User: The target is the pyocin activator protein PrtN from Gammaproteobacteria: MFLLMAEFETSDIPLEKIAEKYLGISIELANKRANAGKLPIPSFRAADSNKAPRLVHVKDLADYLDQRTAAAREEFKQVNS
The starting antibody Fv, numbered sequentially along each chain, is: VH: QVQLVQSGAEVKKPGASVKVSCKASGYTGELAYTHWVRQAPGQGLEWMGRINVLYDLTKYAPRLQDRVTMTRDTSTSTVYMELSSLRSEDTAVYYCARQELLGRTGFNVWGQGTTVTVSS VL: DVVMTQSPLSLPVTLGQPASISCKSSQSIDEDDDFGLLNWFQQRPGQSPRRLIYKISDRASGVPDRFSGSGSGTDFTLKISRVEAEDVGVYYCMQDEFEPDTFGQGTRLEIK

Computed backbone of the complex, before any changes:
């Protein structure tokens, strides 16, 4: 979590800054999935407007990355066992 | 390989509540939805809602939102669905289904189903 | 809610012959999304549903290649190239692009 705050300089991160790097999808697709309840990380709008950017709490991003790491480690064990 | 095992059949009276469990075994990463789907006798499938296991966030079908509650216990890899104020129309087989969120691969695996019978 | 409409609702088929099931959505399903937006499930008599097809056309692990999915926009199709006795059951399409997730009414496949 501290390293993510250092990278983004805030505790609430614009979804557009994490969509490609951490989710592997375009911001357009990330927003579509968030609107449909299908994004793998919780997001919220900064204001009551469809035009307001979506934000992600840095802790939620950290928890997501921990789960990705755990899944990758499990896959590695299965392949190498 | 994930397997979902549900609690046993229930017989309830109208006005009661039922709580069905769904335990995941095998690799049980938390980045997943557990969906609940029911099937009345001779009828099709009805989506009831889902819970995000990691974030403990729920979404319910609007028709049921006043009566359904979904919870999770990460220490036992178990999700619960509770339906209150039961009516005869709630007689159905209740399924849990897991959707892994890293791939969005549809409902990867289904539980065996739990028959809930609501009768006087 | 997105309405998913299947046809036919009852499908008697001779063993070894092809079968085709249509699923139409009340809204366009986004073709640019490469994840499981349109899915097909099989429910054999007395069993839970199982995943056949996800992402319109991707076969789930363990599903025979005689099953195929296709379609775009609002029109989707499940095909079985040669029906076998074990294929008896009810087939459901489901969209999971828009919550609430919605199923077609089901198509009951029977051997005549």
Where does it sit?

Model: In the model, the light chain brings acidic residues to the target's basic K32, R33 and K38. The heavy chain covers the target's G37 to P42 loop and the helical surface from D60 to E74. All structures here, and all verdicts on binding, are computed rather than measured.

User: Heavy-chain L101 rests on target P40, and light-chain E99 on target K38. Does a variant with L101T and E99S outperform the start?

Model: No, it is predicted to underperform, with no reliable pose to show why. The start remains the reference, meaning the best design so far, on which each trial builds.

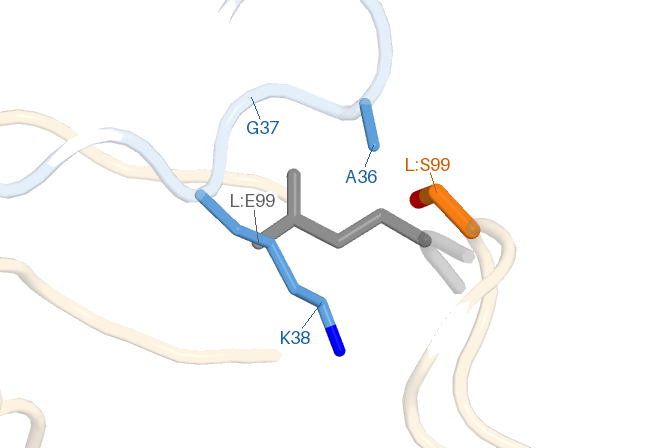
Light-chain E99S near target A36, G37 and K38, with the old side chain gray, the new one orange and target residues blue. Here and below, any dashes link polar atoms that lie close in one sampled model; the text follows the consensus of the predictions, so the two can differ.

User: Heavy-chain E30 hydrogen-bonds through its backbone to target Q67, heavy-chain Y55 lies against target P42 and D60, and light-chain D33 pairs with target R33. Up, down or flat after E30H, Y55L and D33I?

Model: Predicted binding is far down, and the complex is unresolved. Losing an aromatic ring or a salt bridge could each contribute.

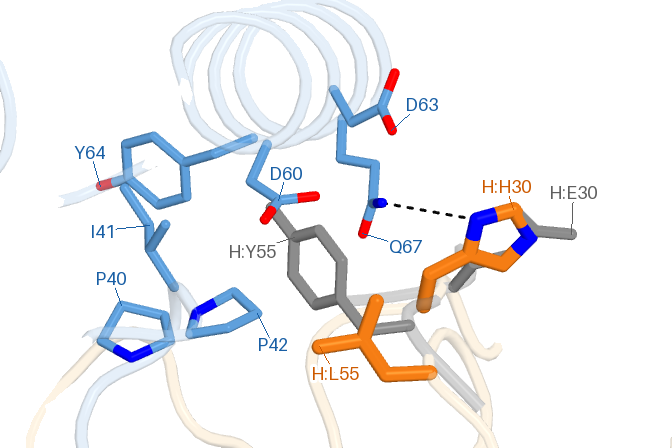
Heavy-chain Y55L and E30H with target P42, D60, Y64 and Q67.

User: Heavy-chain L54 touches target D63 and Q67, and heavy-chain L102 touches target Y64 and R68. What is the expected effect of L54N with L102I?

Model: They are expected to diminish binding greatly. No dependable structure emerges, though polar asparagine may replace leucine's packing poorly.

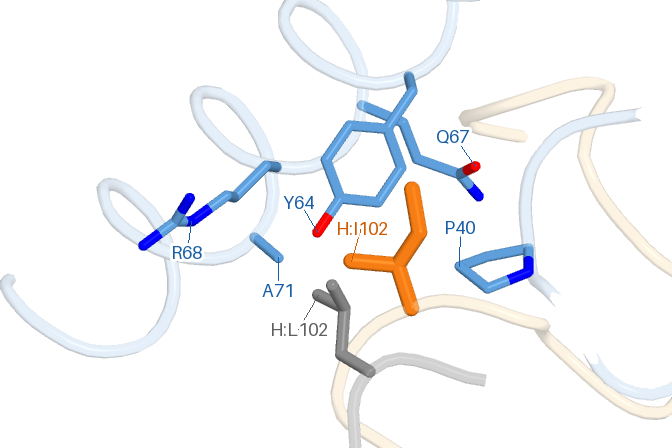
Heavy-chain L102I beside target Y64, Q67 and R68.

User: Do heavy-chain Y27N, Y33D and L54H beat the reference? Y27 lies on target A71 and E74, Y33 hydrogen-bonds to the target's G37 backbone, and L54 meets target D63 and Q67.

Model: No, the variant is predicted to bind less well. Its placement is uncertain, but removing two rings plausibly costs contact surface.

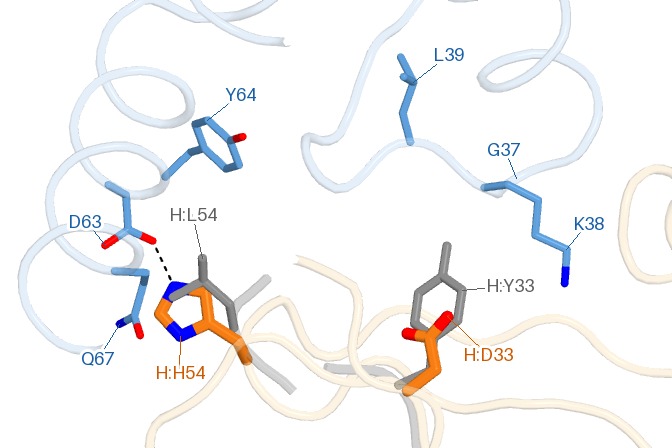
Heavy-chain L54H and Y33D with target G37, K38, D63 and Q67.

User: Heavy-chain Y27 also hydrogen-bonds to the target backbone at A71, as heavy-chain Y55 does at D60 and Y64. Up, down or flat after Y27W and Y55L?

Model: Far down in the prediction, without a trustworthy pose. Both trials containing Y55L fare badly, which suggests leucine is a poor substitute, although neither isolates it.

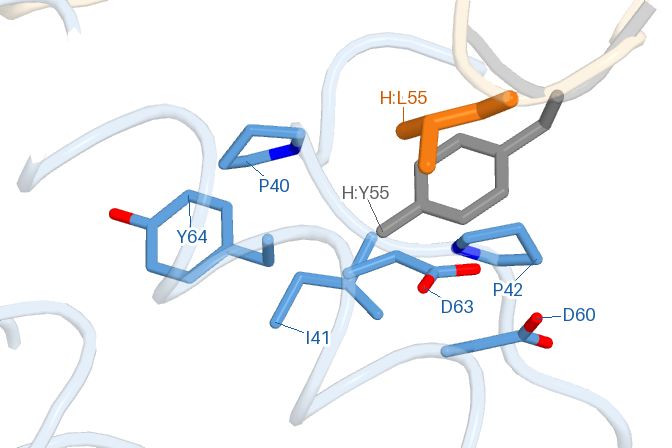
Heavy-chain Y55L, laid onto the earlier design's pose, near target P42, D60 and Y64.

User: Heavy-chain G29 grazes target Q67, while light-chain E97 forms a salt bridge with target K32. What should G29Q and E97S do?

Model: They are expected to have about no effect, and neither is kept. Q29 only brushes target Q67 and A71, and S97 brushes target A36 and K38. The lost bridge seems dispensable here, perhaps because light-chain D30 also pairs with target K32.

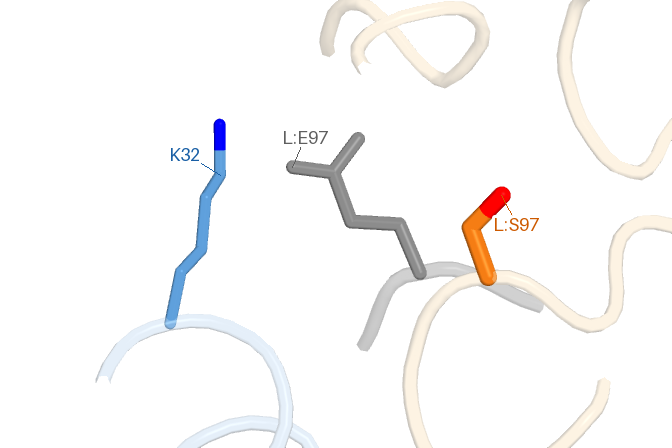
Light-chain E97S beside target K32.

User: Heavy-chain L54 sits against target D63 and Q67, and light-chain D33 against target L29 and R33. Is it correct that L54V with D33E outperforms the reference?

Model: No, it is predicted to underperform badly, and no pose is convincing. Both changes preserve chemical character, so side-chain length or shape probably matters at one or both positions.

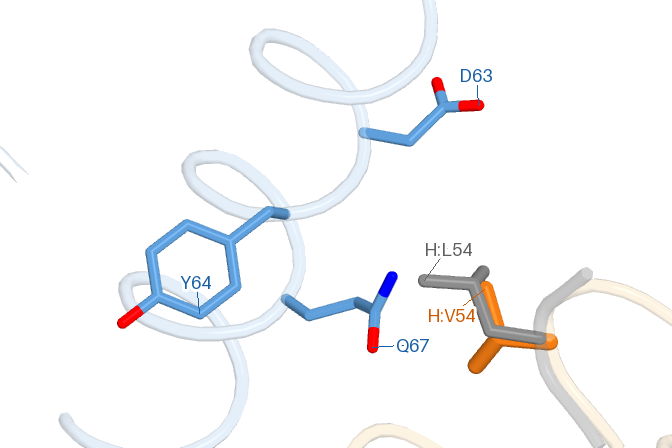
Heavy-chain L54V with target D63, Y64 and Q67.

User: Heavy-chain Y55 bonds to the target backbone, heavy-chain R104 contacts target R33 and K38, and light-chain F35 leans on target R33. Up, down or flat after Y55F, R104L and F35I?

Model: Down, by the prediction. R104L removes a positive charge near target R33, but any relief is apparently outweighed. Without a settled pose, the cause stays open.

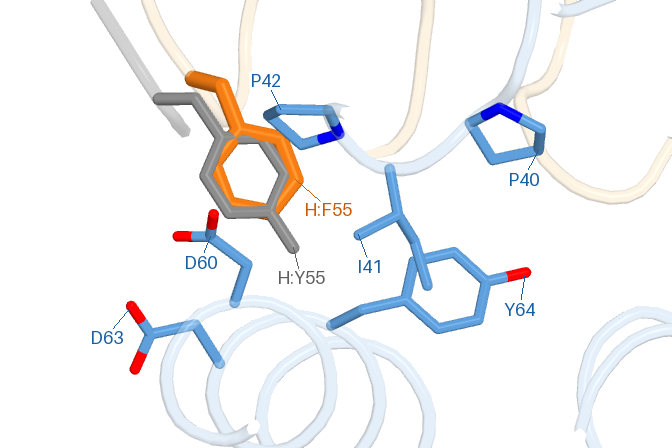
Heavy-chain Y55F near target P42, D60 and Y64.

User: Heavy-chain R50 skims target G37, heavy-chain L54 touches target D63 and Q67, and light-chain E97 pairs with target K32. What is expected of R50K, L54R and E97R?

Model: Much weaker predicted binding, with no reliable geometry. R97 might repel target K32, and this is another losing trial that replaces heavy-chain L54.

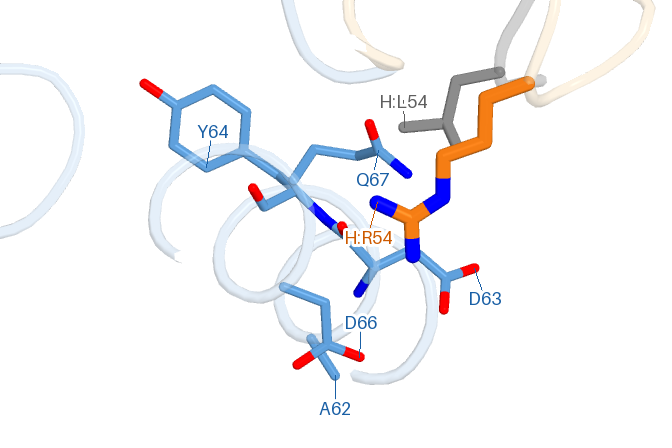
Heavy-chain L54R, laid onto the earlier design's pose, near target D63, D66 and Q67.

User: Heavy-chain L31 contacts target Y64 and Q67, and heavy-chain L102 contacts target Y64 and R68. Do L31V and L102T improve on the reference?

Model: No, modelled binding is weaker. The arrangement is uncertain, but the shorter side chains may reach the helix less well.

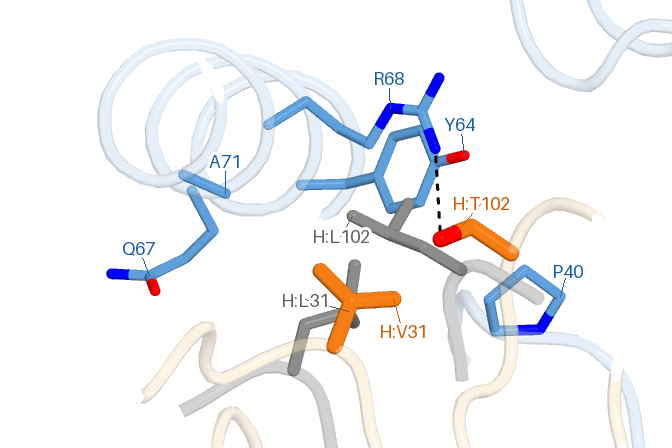
Heavy-chain L31V and L102T with target Y64, Q67 and R68.

User: Heavy-chain Y55 rests on target P42 and D60, and light-chain E97 bridges to target K32. Up, down or flat after Y55R and E97L?

Model: Down, as computed, with no clear pose. Arginine might seem suited to the target's acidic D60 and D63, but this pair gives no sign that charge can replace the ring.

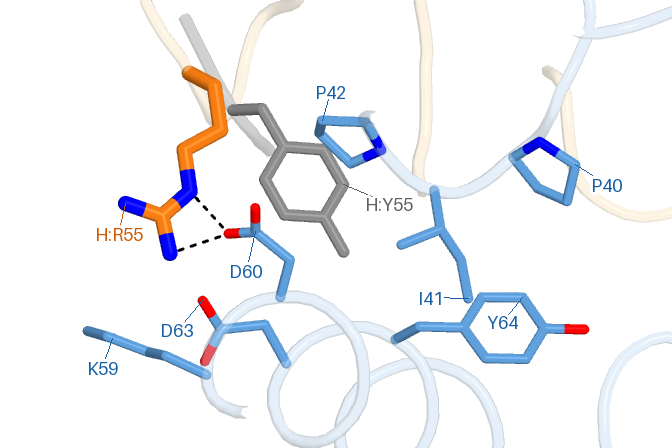
Heavy-chain Y55R near target P42, K59, D60 and D63.

User: What is the expected effect of heavy-chain Y55F with light-chain L37F and P100V? Y55 bonds to the target backbone at D60 and Y64, while the other two make no consistent target contact.

Model: They are expected to enhance binding, and all three enter the reference. F55 gives up the hydrogen bonds but nestles against target I41, P42, D60 and D63. F37 grazes target R33, and V100 has no lasting contact.

Elsewhere, heavy-chain R50 and the light-chain F98 backbone engage target K38, while target R33 loses both its unfavorable neighbor, heavy-chain R104, and its bridge to light-chain D34. The ring at heavy-chain 55 may matter more than the hydroxyl, but Y55F also appears in a losing trial and cannot take the credit alone.

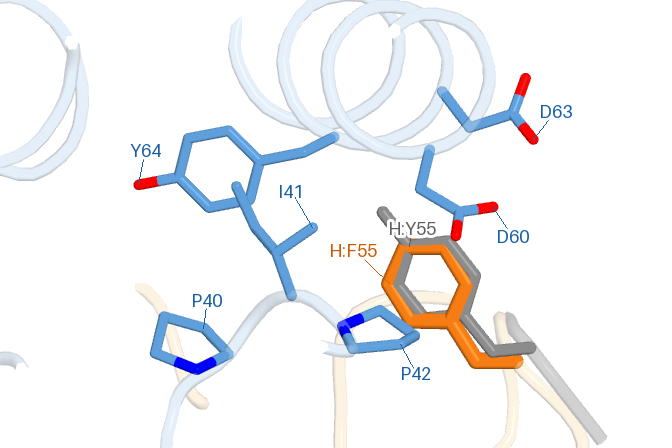
Heavy-chain Y55F with target I41, P42, D60 and D63.

User: Heavy-chain Y27 covers target A71 and E74, and light-chain D30 and E97 both pair with target K32. Do Y27L, D30R and E97D outperform the new reference?

Model: No, they are predicted to underperform. L27 retains only target E74, R30 puts positive charge beside target K32, and the shorter D97 loses its bridge. Giving up both bridges probably hurts, as may the reduced helix contact.

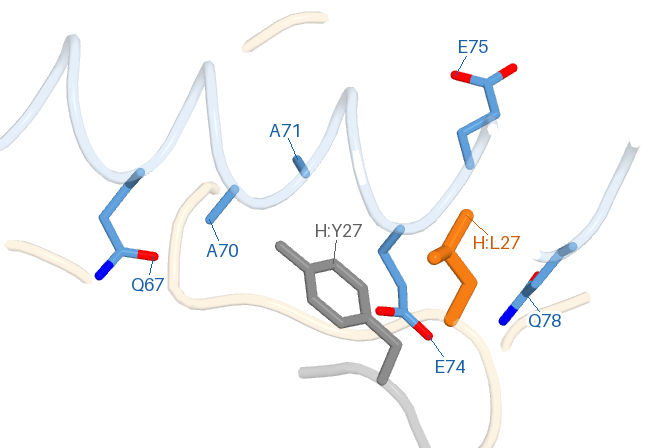
Heavy-chain Y27L near target A71 and E74.

User: Heavy-chain E30 bonds through its backbone to target Q67, heavy-chain L102 touches target Y64 and R68, and light-chain D32 skims target L29. Up, down or flat after E30L, L102I and D32Y?

Model: Roughly flat in the prediction, so the reference stands. L30 adds packing against target Q67, and Y32 against target E28, L29 and K32. However, I102 loses target Y64 and light-chain F35 loses target R33, so gains and losses may cancel.

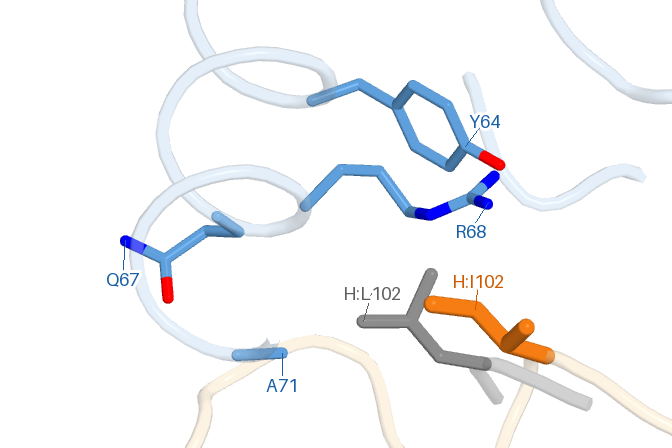
Heavy-chain L102I beside target Y64 and R68.

User: Heavy-chain Y27 lies on target A71 and E74, light-chain D30 pairs with target K32, and light-chain F37 brushes target R33. What should Y27S, D30W and F37W do?

Model: They are expected to diminish binding sharply, leaving no credible pose. The lost ring, the lost charge or the added bulk could be responsible.

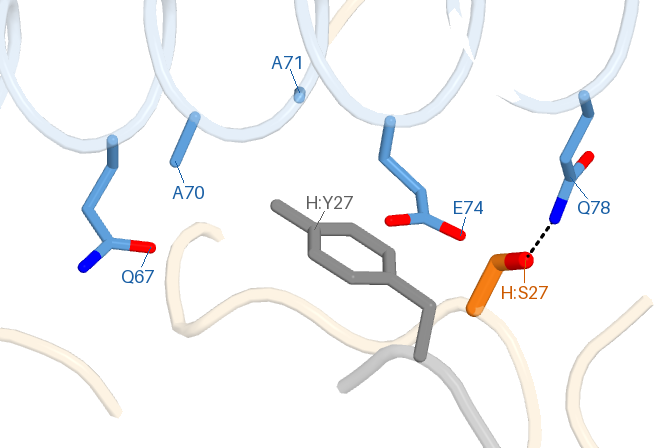
Heavy-chain Y27S near target A70, A71 and E74.

User: Heavy-chain E30 has its backbone bond to target Q67, and light-chain E99 now rests on target A36. Does E30L with E99S beat the reference?

Model: Yes, it is predicted to outperform it, and both are kept. L30 preserves the bond and adds side-chain contact with target Q67, while S99 stays on target A36. Leucine may suit this acid-rich helix better than glutamate, though neither change brings a gain with its earlier partners.

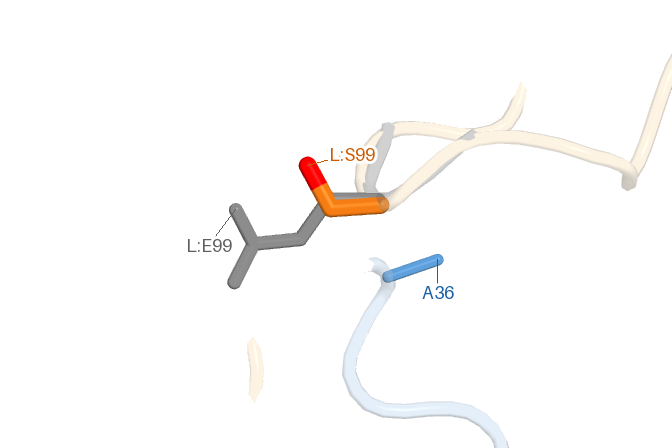
Light-chain E99S beside target A36.

User: Heavy-chain Y33 hydrogen-bonds to the target's G37 backbone, and heavy-chain L101 now has no stable target contact. Up, down or flat after Y33F and L101T?

Model: Predicted binding is up, and both carry forward. F33 trades the bond for packing against target K38, while T101 makes no lasting contact. Heavy-chain R50 gains a hydrogen bond to the target's A36 backbone, and the light-chain D96 backbone gains one to target R33. Removing the hydroxyl may let neighbors settle differently, though the changes are not separated.

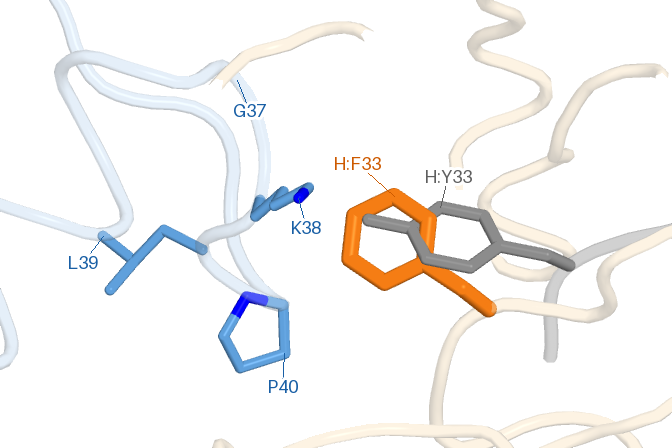
Heavy-chain Y33F with target G37, K38, L39 and P40.

User: Which design is best overall?

Model: The one with heavy-chain E30L, Y33F, Y55F and L101T and light-chain L37F, E99S and P100V: VH: QVQLVQSGAEVKKPGASVKVSCKASGYTGLLAFTHWVRQAPGQGLEWMGRINVLFDLTKYAPRLQDRVTMTRDTSTSTVYMELSSLRSEDTAVYYCARQETLGRTGFNVWGQGTTVTVSS VL: DVVMTQSPLSLPVTLGQPASISCKSSQSIDEDDDFGFLNWFQQRPGQSPRRLIYKISDRASGVPDRFSGSGSGTDFTLKISRVEAEDVGVYYCMQDEFSVDTFGQGTRLEIK
It is predicted to bind far better than the start, with moderate confidence in the modelled interface.

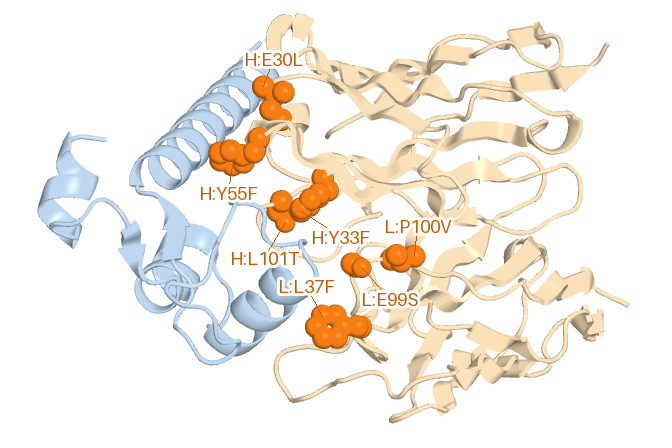
The whole final complex, with the target pale blue, the binder pale orange and side chains that differ from the start as orange spheres.

User: What does this target want from a binder?

Model: The predictions favor nonpolar packing from the heavy chain: leucines at 30, 31, 54 and 102 along target Q67 and R68, tyrosine at 27 over target A71 and E74, and phenylalanines at 55 and 33 against target P42 and K38 respectively. From the light chain they favor acids facing lysines, with D30 and E97 at target K32 and D101 at target K38, supported by backbone hydrogen bonds from light-chain D96 and F98.

They disfavor replacing heavy-chain Y27 or L54, putting leucine or arginine at heavy-chain 55, and placing arginine opposite target K32. Every trial combines changes, so these preferences are inferences that may depend on the neighboring residues.